# A Minibinder Against a DUF1878 Family Protein, One Replacement at a Time

The target is a DUF1878 family protein from Halobacillus, and the sequence shown may be one domain of it. The binder is a 72-residue minibinder. Every structure and every outcome here is computed from modelled complexes; nothing has been measured.

Target sequence: MSKIEGLKGKEFHLKLLLQIDEMSQYPFTKLVVEHGLSEKEYEQTIELVKELYYTYLEELGEGYIHQEHLLFHFAGMLNYKLPVEKTFIAMYEEQIYPGLMAKFIEWTTYKR

Starting binder sequence: MNVEEMTIEELEEVIDKFFEKYGDRLKEQREIYEEAMRKVPEERKKDKLIYFLMALIEYSELKFGDVEDVLQ

Computed backbone of the complex, before any changes:
Amino acid sequence: MSKIEGLKGKEFHLKLLLQIDEMSQYPFTKLVVEHGLSEKEYEQTIELVKELYYTYLEELGEGYIHQEHLLFHFAGMLNYKLPVEKTFIAMYEEQIYPGLMAKFIEWTTYKR
Amino acid sequence: MNVEEMTIEELEEVIDKFFEKYGDRLKEQREIYEEAMRKVPEERKKDKLIYFLMALIEYSELKFGDVEDVLQ
């Protein structure tokens, strides 16, 4: 079997996995696959949110109440392949730094 | 203000007014914004502008006080 046939076989298997009902439990992973993020882009996205989460915790410990600048940073630095709101909702649902993602949801829900 | 009903041009104009009024006090935000706008494809542009403006309004009100004059 050629390497090209092997890659086509893996692509088909990925399509089957994406259609499995259990993927509804992994909405951020689904966005990563659907929008074609590379491994590096995925890792950079996780590192971005990790850095924002530690800033969030540090500012809470210093008594800051309003931290909406974190949403500004997320929106600006998030990889352009990913839609802003769908991504932070998906990260919340997949339990990726959910405390911060819940704040992003809270800060944006009131204006809708 | 309903940011979702604003055009791209309206969103950009208000954001630029924040940067003009507050200058270096928003330097970090402006650098992030400008880098993002250089890279973002047109179809994602309004998506980012909405959340930039929402976050900028809340941050600026906390830090600088009433921003109604910028929002006019």

In the starting model, binder helices 2 and 3 lie across a target surface built from Leu71, Phe72, Ala75 and Gly76, with His66, Glu68 and His69 toward one end and Tyr80, Pro83 and Val84 toward the other. Binder Ile32, Phe52, Ala55 and Leu56 supply much of the greasy contact. Around them, binder Asp47 and Lys48 hydrogen-bond to the target's backbone, Tyr51 reaches Glu85 and Arg112, and Glu4 forms a salt bridge with Arg112. One oddity is binder Glu58, which sits close to target Glu68, an acid beside an acid.

Each variant below is compared with the running best, which is the starting design at first.

## 1. Asp47→Glu

Asp47, on helix 3, uses its side chain to hydrogen-bond to the backbone of target Val84. What happens when the same charge is carried on a side chain one carbon longer?

The predicted effect is negative, and the running best stays as it is. The model no longer settles on a reliable placement, so there are no new contacts to read. Since charge is unchanged, the added length is the likely problem.

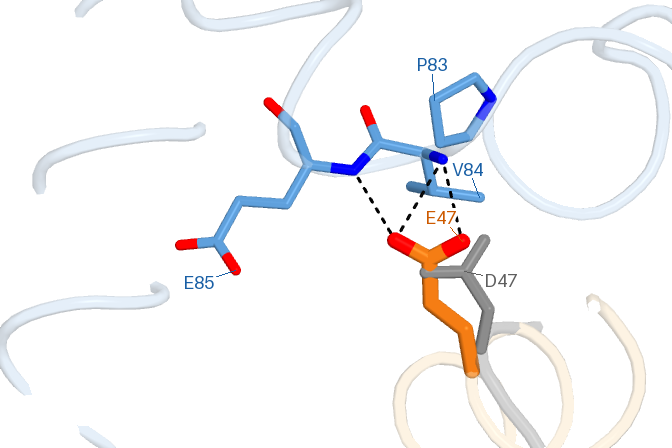
Close-up of Asp47→Glu near target Pro83, Val84 and Glu85, with the old side chain gray, the new one orange and the target blue. The close-ups each come from a single predicted structure, whose polar contacts are dashed; the discussion ignores those that don't recur across predictions.

## 2. Glu28→Met, Val40→Ile, Leu62→Val

Glu28, on helix 2, hydrogen-bonds to target His73 and lies against it. Val40, in the loop before helix 3, only grazes target Tyr80, while Leu62, late in helix 3, packs on target His66. Do three replacements with greasy side chains help?

There is next to no predicted effect either way, so the variant is not carried forward. Met28 still covers His73 but gives up the hydrogen bond, Ile40 now packs on Tyr80, and Val62 keeps its place on His66. Small gains and losses may cancel, though the three cannot be separated.

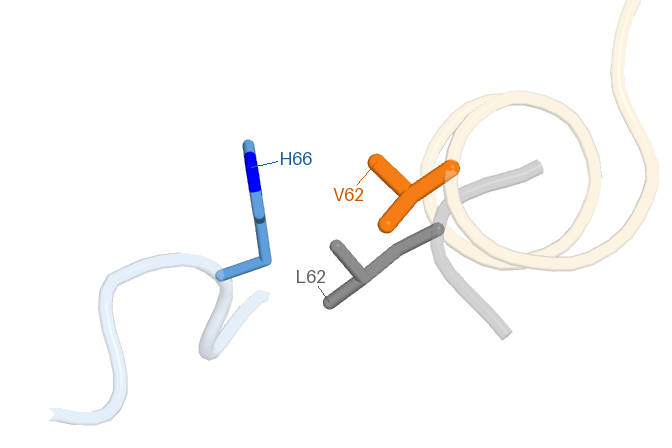
Close-up of Leu62→Val beside target His66.

## 3. Lys48→Leu, Leu56→Tyr, Tyr59→Ile

All three positions are on helix 3. The Lys48 side chain hydrogen-bonds to the backbone of target Ala75 and Leu78, Leu56 packs on Phe72, and Tyr59 packs on His69. Can the helix accept this exchange of polar, greasy and aromatic groups?

A negative effect is predicted, and the running best stands. No dependable pose emerges. Leu48 cannot make the hydrogen bonds that Lys48 made, which may contribute, but the blame cannot be divided among the three.

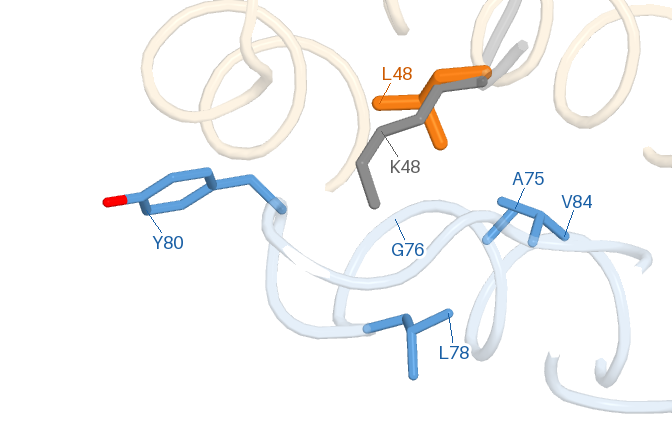
Close-up of Lys48→Leu, laid onto the earlier design's pose, with target Ala75, Gly76, Leu78, Tyr80 and Val84.

## 4. Gln29→Val

Gln29, on helix 2, packs on target Phe72. Would a purely greasy, branched side chain suit that aromatic neighbor better?

The prediction is negative, and Gln29 remains. The modelled complex loses its well-defined arrangement. Valine is smaller and has no polar group, so this spot may favor a polar side chain even beside a phenylalanine.

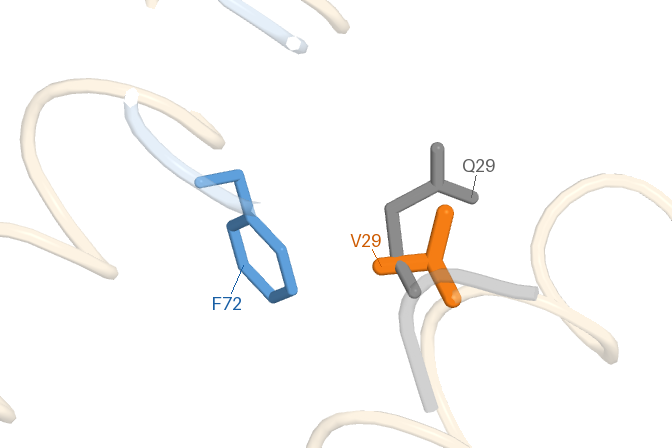
Close-up of Gln29→Val, laid onto the earlier design's pose, with target Phe72.

## 5. Leu56→His, Leu62→His

Two helix 3 leucines change together: Leu56, which packs on target Phe72, and Leu62, which packs on target His66. Can histidine take over from leucine at both?

This variant is also predicted to be negative, so both leucines stay. The model offers no trustworthy pose. Histidine is more polar than leucine, which may weaken the greasy contact, but the pair does not show which position matters more.

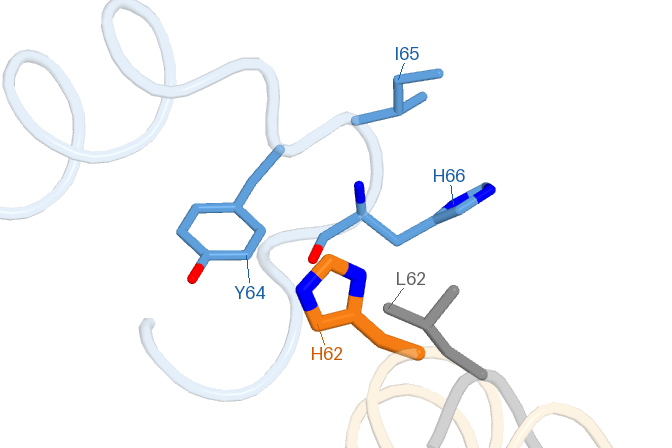
Close-up of Leu62→His, laid onto the earlier design's pose, with target Tyr64, Ile65 and His66.

## 6. Tyr51→Lys

Tyr51, on helix 3, packs on target Val84, Glu85 and Thr108 and hydrogen-bonds to Glu85 and Arg112. Lysine could in principle meet Glu85 with a positive charge. Is that a fair trade for the ring?

The predicted effect is negative, and Tyr51 is retained. No confident placement survives the change. Lysine lacks an aromatic ring and would bring its charge near that of target Arg112, a plausible reason for the loss.

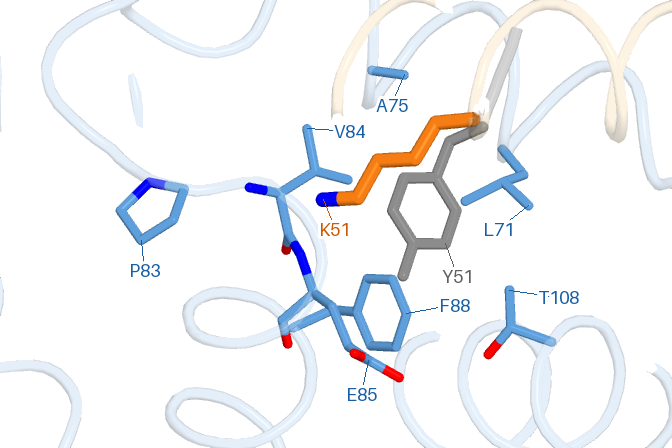
Close-up of Tyr51→Lys, laid onto the earlier design's pose, with target Leu71, Ala75, Pro83, Val84, Glu85, Phe88 and Thr108.

## 7. Gln29→Asp, Glu58→Leu

Gln29 packs on target Phe72. Glu58, on helix 3, lies against target Glu68 with like charges close together. What if the first becomes acidic and the second loses its charge?

Here the predicted effect is strongly positive, and both replacements enter the running best. Asp29 keeps Phe72 and adds a hydrogen bond to target His73, while Leu58 packs on Glu68, Trp107 and Lys111. Relief of the acid-acid clash is a likely contributor, but the two changes came together and neither can claim the gain alone.

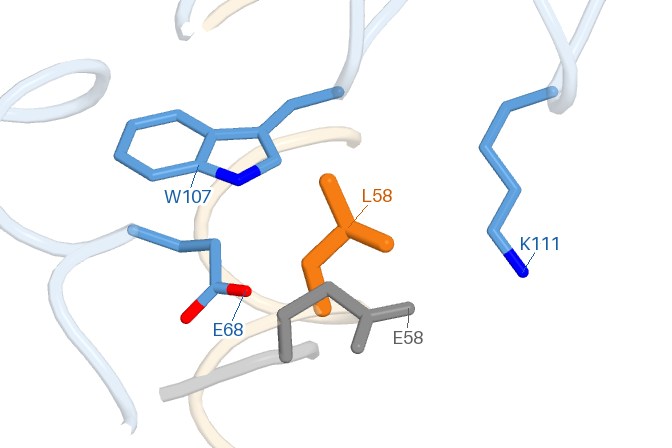
Close-up of Glu58→Leu with target Glu68, Trp107 and Lys111.

## 8. Pro41→Lys, Ala55→Ser

Pro41, in the loop leading into helix 3, packs on target Tyr80. Ala55, in the middle of helix 3, packs on target Leu71 and Phe72. Does either contact tolerate a more polar side chain?

The pair is predicted to be strongly negative, and it is dropped. The model loses its confident pose altogether. Serine puts a hydroxyl against a greasy patch and lysine puts a charge where proline sat; either or both could be at fault.

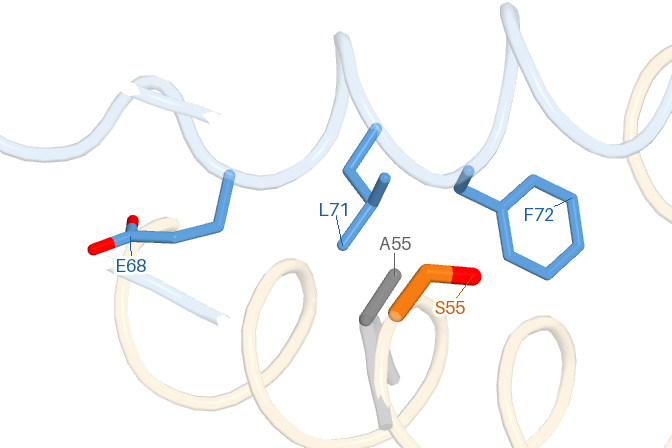
Close-up of Ala55→Ser, laid onto the earlier design's pose, with target Glu68, Leu71 and Phe72.

## 9. Lys63→Glu

Lys63, near the end of helix 3, has no steady contact with the target. Can reversing its charge matter at all?

It can, according to the model: the predicted effect is positive, and Glu63 joins the running best. The only new contact is a light touch on target His66. That is too little to explain the improvement, so the cause remains open.

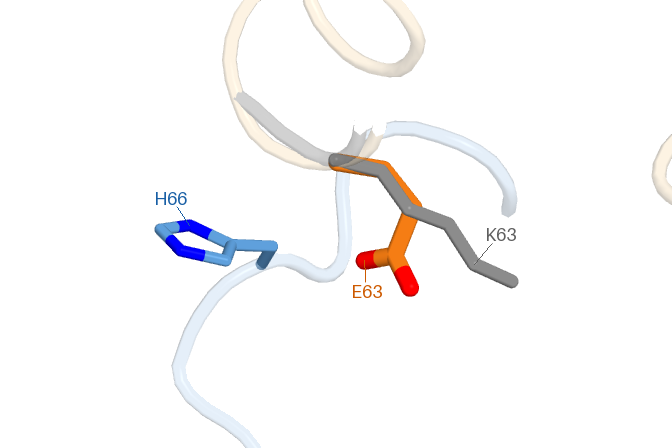
Close-up of Lys63→Glu near target His66.

## 10. Met1→Lys, Lys39→Pro, Glu63→Asp

Met1 has no steady target contact, Lys39 at the end of helix 2 brushes target Tyr80, and Glu63 lightly touches target His66. Do three edits at the fringe of the interface add up to anything?

They do, in the negative direction, and none is kept. Lys1 still finds no steady partner, Pro39 merely grazes Tyr80, and Asp63 loses His66. Elsewhere, binder Glu4 regains its salt bridge with target Arg112, but Asp29 loses its hydrogen bond to His73 and Ile32 its packing on Gly76. Proline can disturb a helix, which may be part of the story.

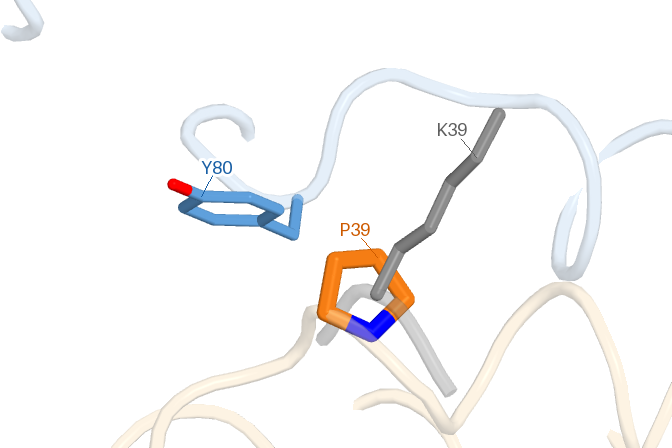
Close-up of Lys39→Pro near target Tyr80.

## 11. Arg44→Lys

Arg44, on helix 3, packs on target Tyr80 and Pro83, and its side chain hydrogen-bonds to the backbone of Tyr80 and Lys81. What does a smaller side chain of the same charge do?

The predicted effect is positive, and Lys44 is carried forward. This is surprising on contacts alone, because Lys44 keeps only the packing on Tyr80, although binder Val40 now packs there too. Placing less positive bulk near target Lys81 may help, but the contact list does not settle it.

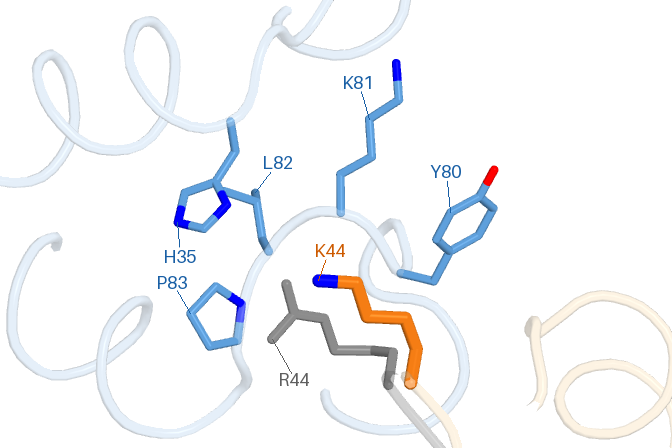
Close-up of Arg44→Lys with target His35, Tyr80, Lys81, Leu82 and Pro83.

## 12. Asp47→Glu, again

Asp47 now packs on target Pro83 and Val84 as well as hydrogen-bonding to the backbone of Val84. Does the longer acid fare differently in this improved background?

The answer is strongly negative, and Asp47 stays. This time the pose can be read: Glu47 keeps the packing and hydrogen-bonds to the backbone of both Val84 and Glu85, while binder Lys44 loses Tyr80. The local contacts look at least as rich, so they do not explain the result; the longer side chain may simply fit less comfortably.

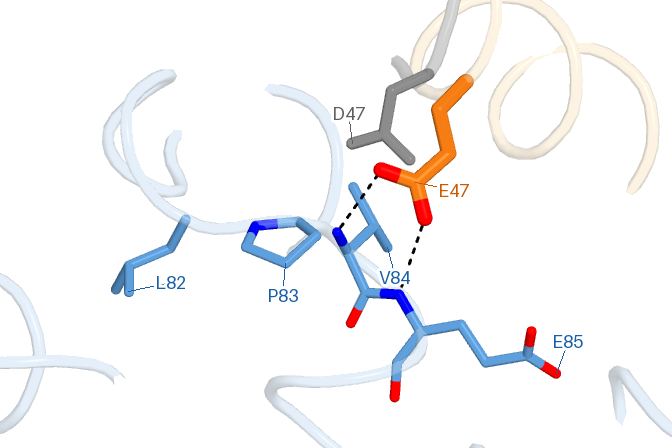
Close-up of Asp47→Glu with target Leu82, Pro83, Val84 and Glu85.

## 13. Leu62→Lys

Leu62 packs on target His66, with the acidic Glu68 nearby. Is a long, positively charged side chain a better match?

The model favors it: the predicted effect is positive, and Lys62 enters the running best. Lys62 still packs on His66, and it gains both packing and a salt bridge with Glu68. Opposite charges meeting is the simplest explanation.

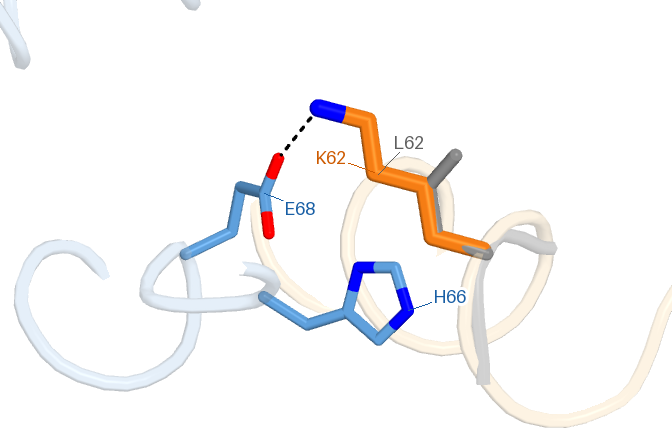
Close-up of Leu62→Lys with target His66 and Glu68.

## 14. Val3→Ile, Asp29→Asn, Phe52→Met

Val3, near the binder's start, has no steady target contact. Asp29 packs on target Phe72 and hydrogen-bonds to His73. Phe52, on helix 3, packs on Phe72, Ala75 and Gly76. Can these three change without harm?

The predicted effect is positive, and all three are adopted. Met52 covers the same three target residues as Phe52, and Asn29 keeps Phe72 but drops His73. Binder Lys48 also gains a hydrogen bond to the backbone of Gly76. Flexible methionine may adapt well to this greasy patch, but the credit cannot be assigned.

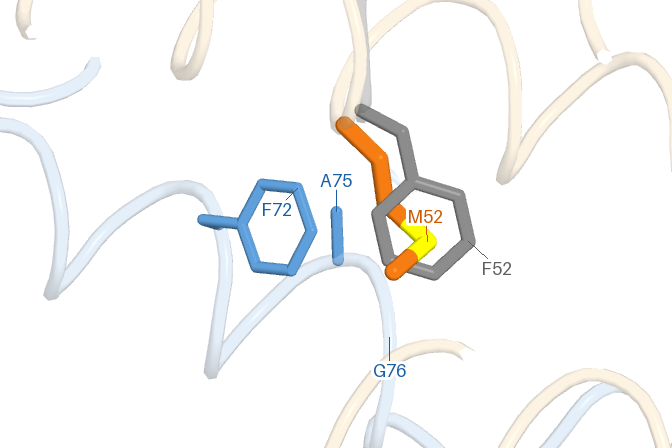
Close-up of Phe52→Met with target Phe72, Ala75 and Gly76.

## 15. Glu4→Asp, Tyr51→Phe, Tyr59→Phe

Glu4 only skims target Arg112. Tyr51 packs on Val84, Glu85 and Thr108 and hydrogen-bonds to Glu85 and Arg112. Tyr59 lightly touches His66 and Glu68. How much do the two tyrosine hydroxyls contribute?

The predicted effect is close to neutral, so the running best is unchanged. Phe51 retains all of the packing but neither hydrogen bond, Asp4 forms a salt bridge with Arg112, and Phe59 behaves like Tyr59. The new salt bridge may offset the lost hydrogen bonds.

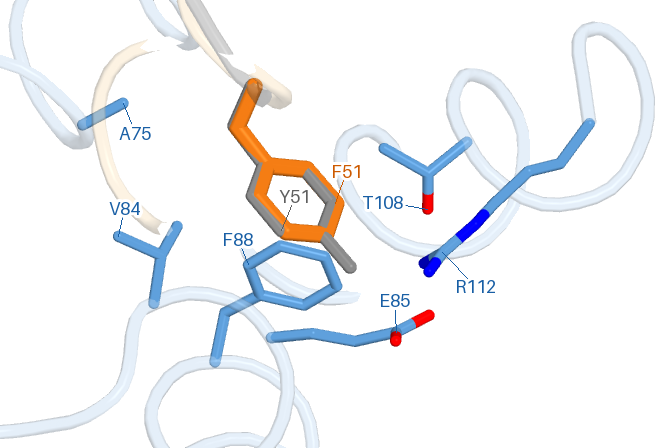
Close-up of Tyr51→Phe with target Ala75, Val84, Glu85, Phe88, Thr108 and Arg112.

## 16. Asp47→Val

Asp47 packs on target Val84 and hydrogen-bonds to its backbone. Could a greasy side chain live on packing alone?

A negative effect is predicted, and Asp47 is kept. Val47 holds no steady contact with the target. Valine cannot replace the hydrogen bond, which probably accounts for much of the loss.

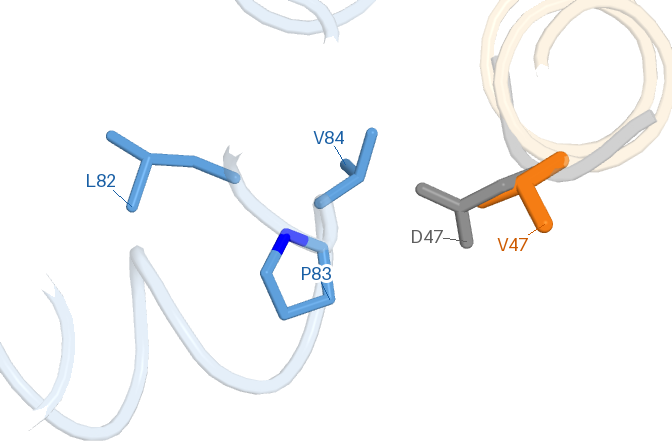
Close-up of Asp47→Val with target Leu82, Pro83 and Val84.

## 17. Pro41→Lys, Lys62→Glu

Pro41 packs on target Tyr80, and Lys62 packs on His66 and Glu68 while forming a salt bridge with Glu68. What follows when the loop gains a charge and the helix reverses one?

The variant is predicted to be negative and goes no further. Lys41 finds no steady partner, Glu62 just touches His66, and binder Lys44 loses Tyr80. An acid facing target Glu68 is unfavorable, but the loop change may share the blame.

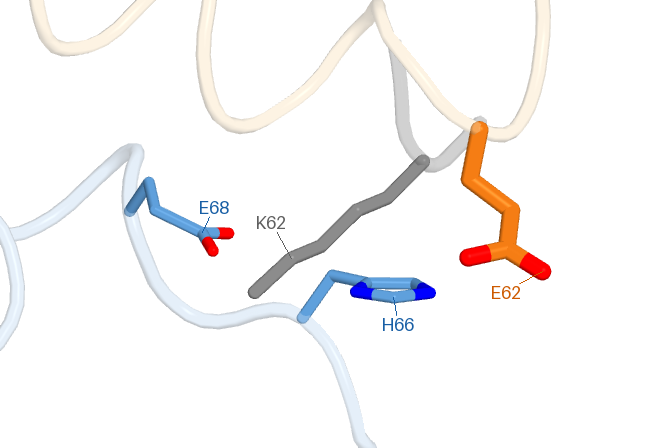
Close-up of Lys62→Glu with target His66 and Glu68.

## 18. Asp47→Ile, Met52→Ile, Glu61→Lys

Asp47 holds the backbone of target Val84, Met52 packs on Phe72, Ala75 and Gly76, and Glu61 brushes Lys111. Do two branched greasy residues and a charge reversal improve on them?

The predicted effect is strongly negative, leaving the running best intact. Ile47 has no steady contact, Ile52 loses Ala75, and Lys61 loses its touch on Lys111, a residue of like charge. Binder Tyr51 also loses its hydrogen bond to Glu85. Losing the Asp47 hydrogen bond is a likely factor, though not an isolated one.

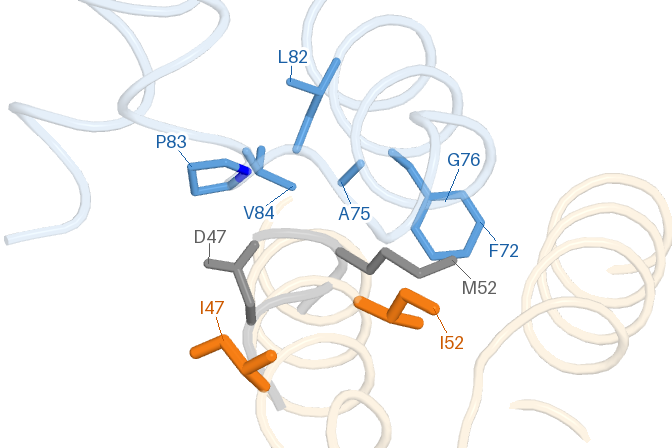
Close-up of Met52→Ile and Asp47→Ile with target Phe72, Ala75, Gly76, Leu82, Pro83 and Val84.

## The design that remains

The overall best is the variant that brought in Ile3, Asn29 and Met52, built on the earlier gains at positions 44, 58, 62 and 63. It is predicted to be far better than the starting design, with a confidently modelled interface.

Final binder sequence: MNIEEMTIEELEEVIDKFFEKYGDRLKENREIYEEAMRKVPEEKKKDKLIYMLMALILYSEKEFGDVEDVLQ

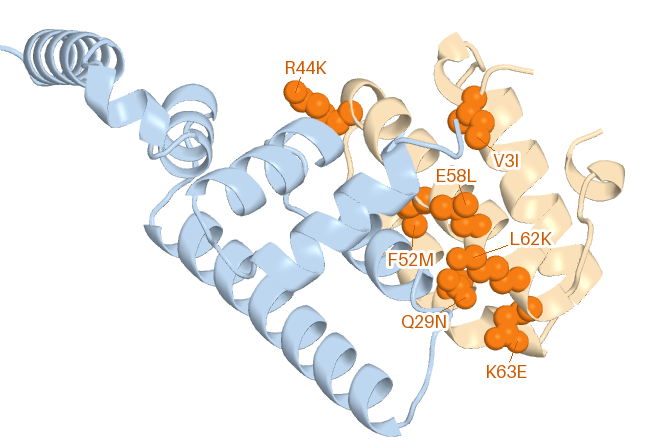
The whole final complex, with the target pale blue, the binder pale orange and the side chains that differ from the start shown as orange spheres.

## What this target wants from a binder

The predictions favor a greasy center. Binder positions 32, 52, 55 and 56 face target Phe72 and its neighbors. Methionine does well at 52, in company with other changes. Small alanine at 55 and leucine at 56 are the safer choices, since more polar replacements there appear only in losing combinations.

Around that center, specific polar groups matter. Position 47 gives the clearest lesson: aspartate is favored, glutamate fails in two backgrounds, and valine fails alone. Lysine at 48 reaches the target's backbone, and its one replacement, by leucine, came in a losing trio. Position 51 seems to need an aromatic ring; lysine fails there, whereas phenylalanine is tolerated alongside other changes, so the value of the hydroxyl is unclear. At 29, asparagine or aspartate appears in improving combinations, while valine alone does poorly.

Charge should complement the target. Near target Glu68, lysine at 62 is favored, and leucine at 58 accompanies a large gain once an acid is removed. Lysine also beats arginine at 44, and glutamate beats lysine at 63, though the contacts explain neither well. Proline at 41 is worth keeping against target Tyr80, because lysine there appears twice, both times in a losing pair.

The things to avoid, then, are acids facing Glu68, greasy or longer side chains in place of Asp47, and polar groups pressed into the central patch. All of this is modelled preference, and only experiment can show whether the binder truly binds.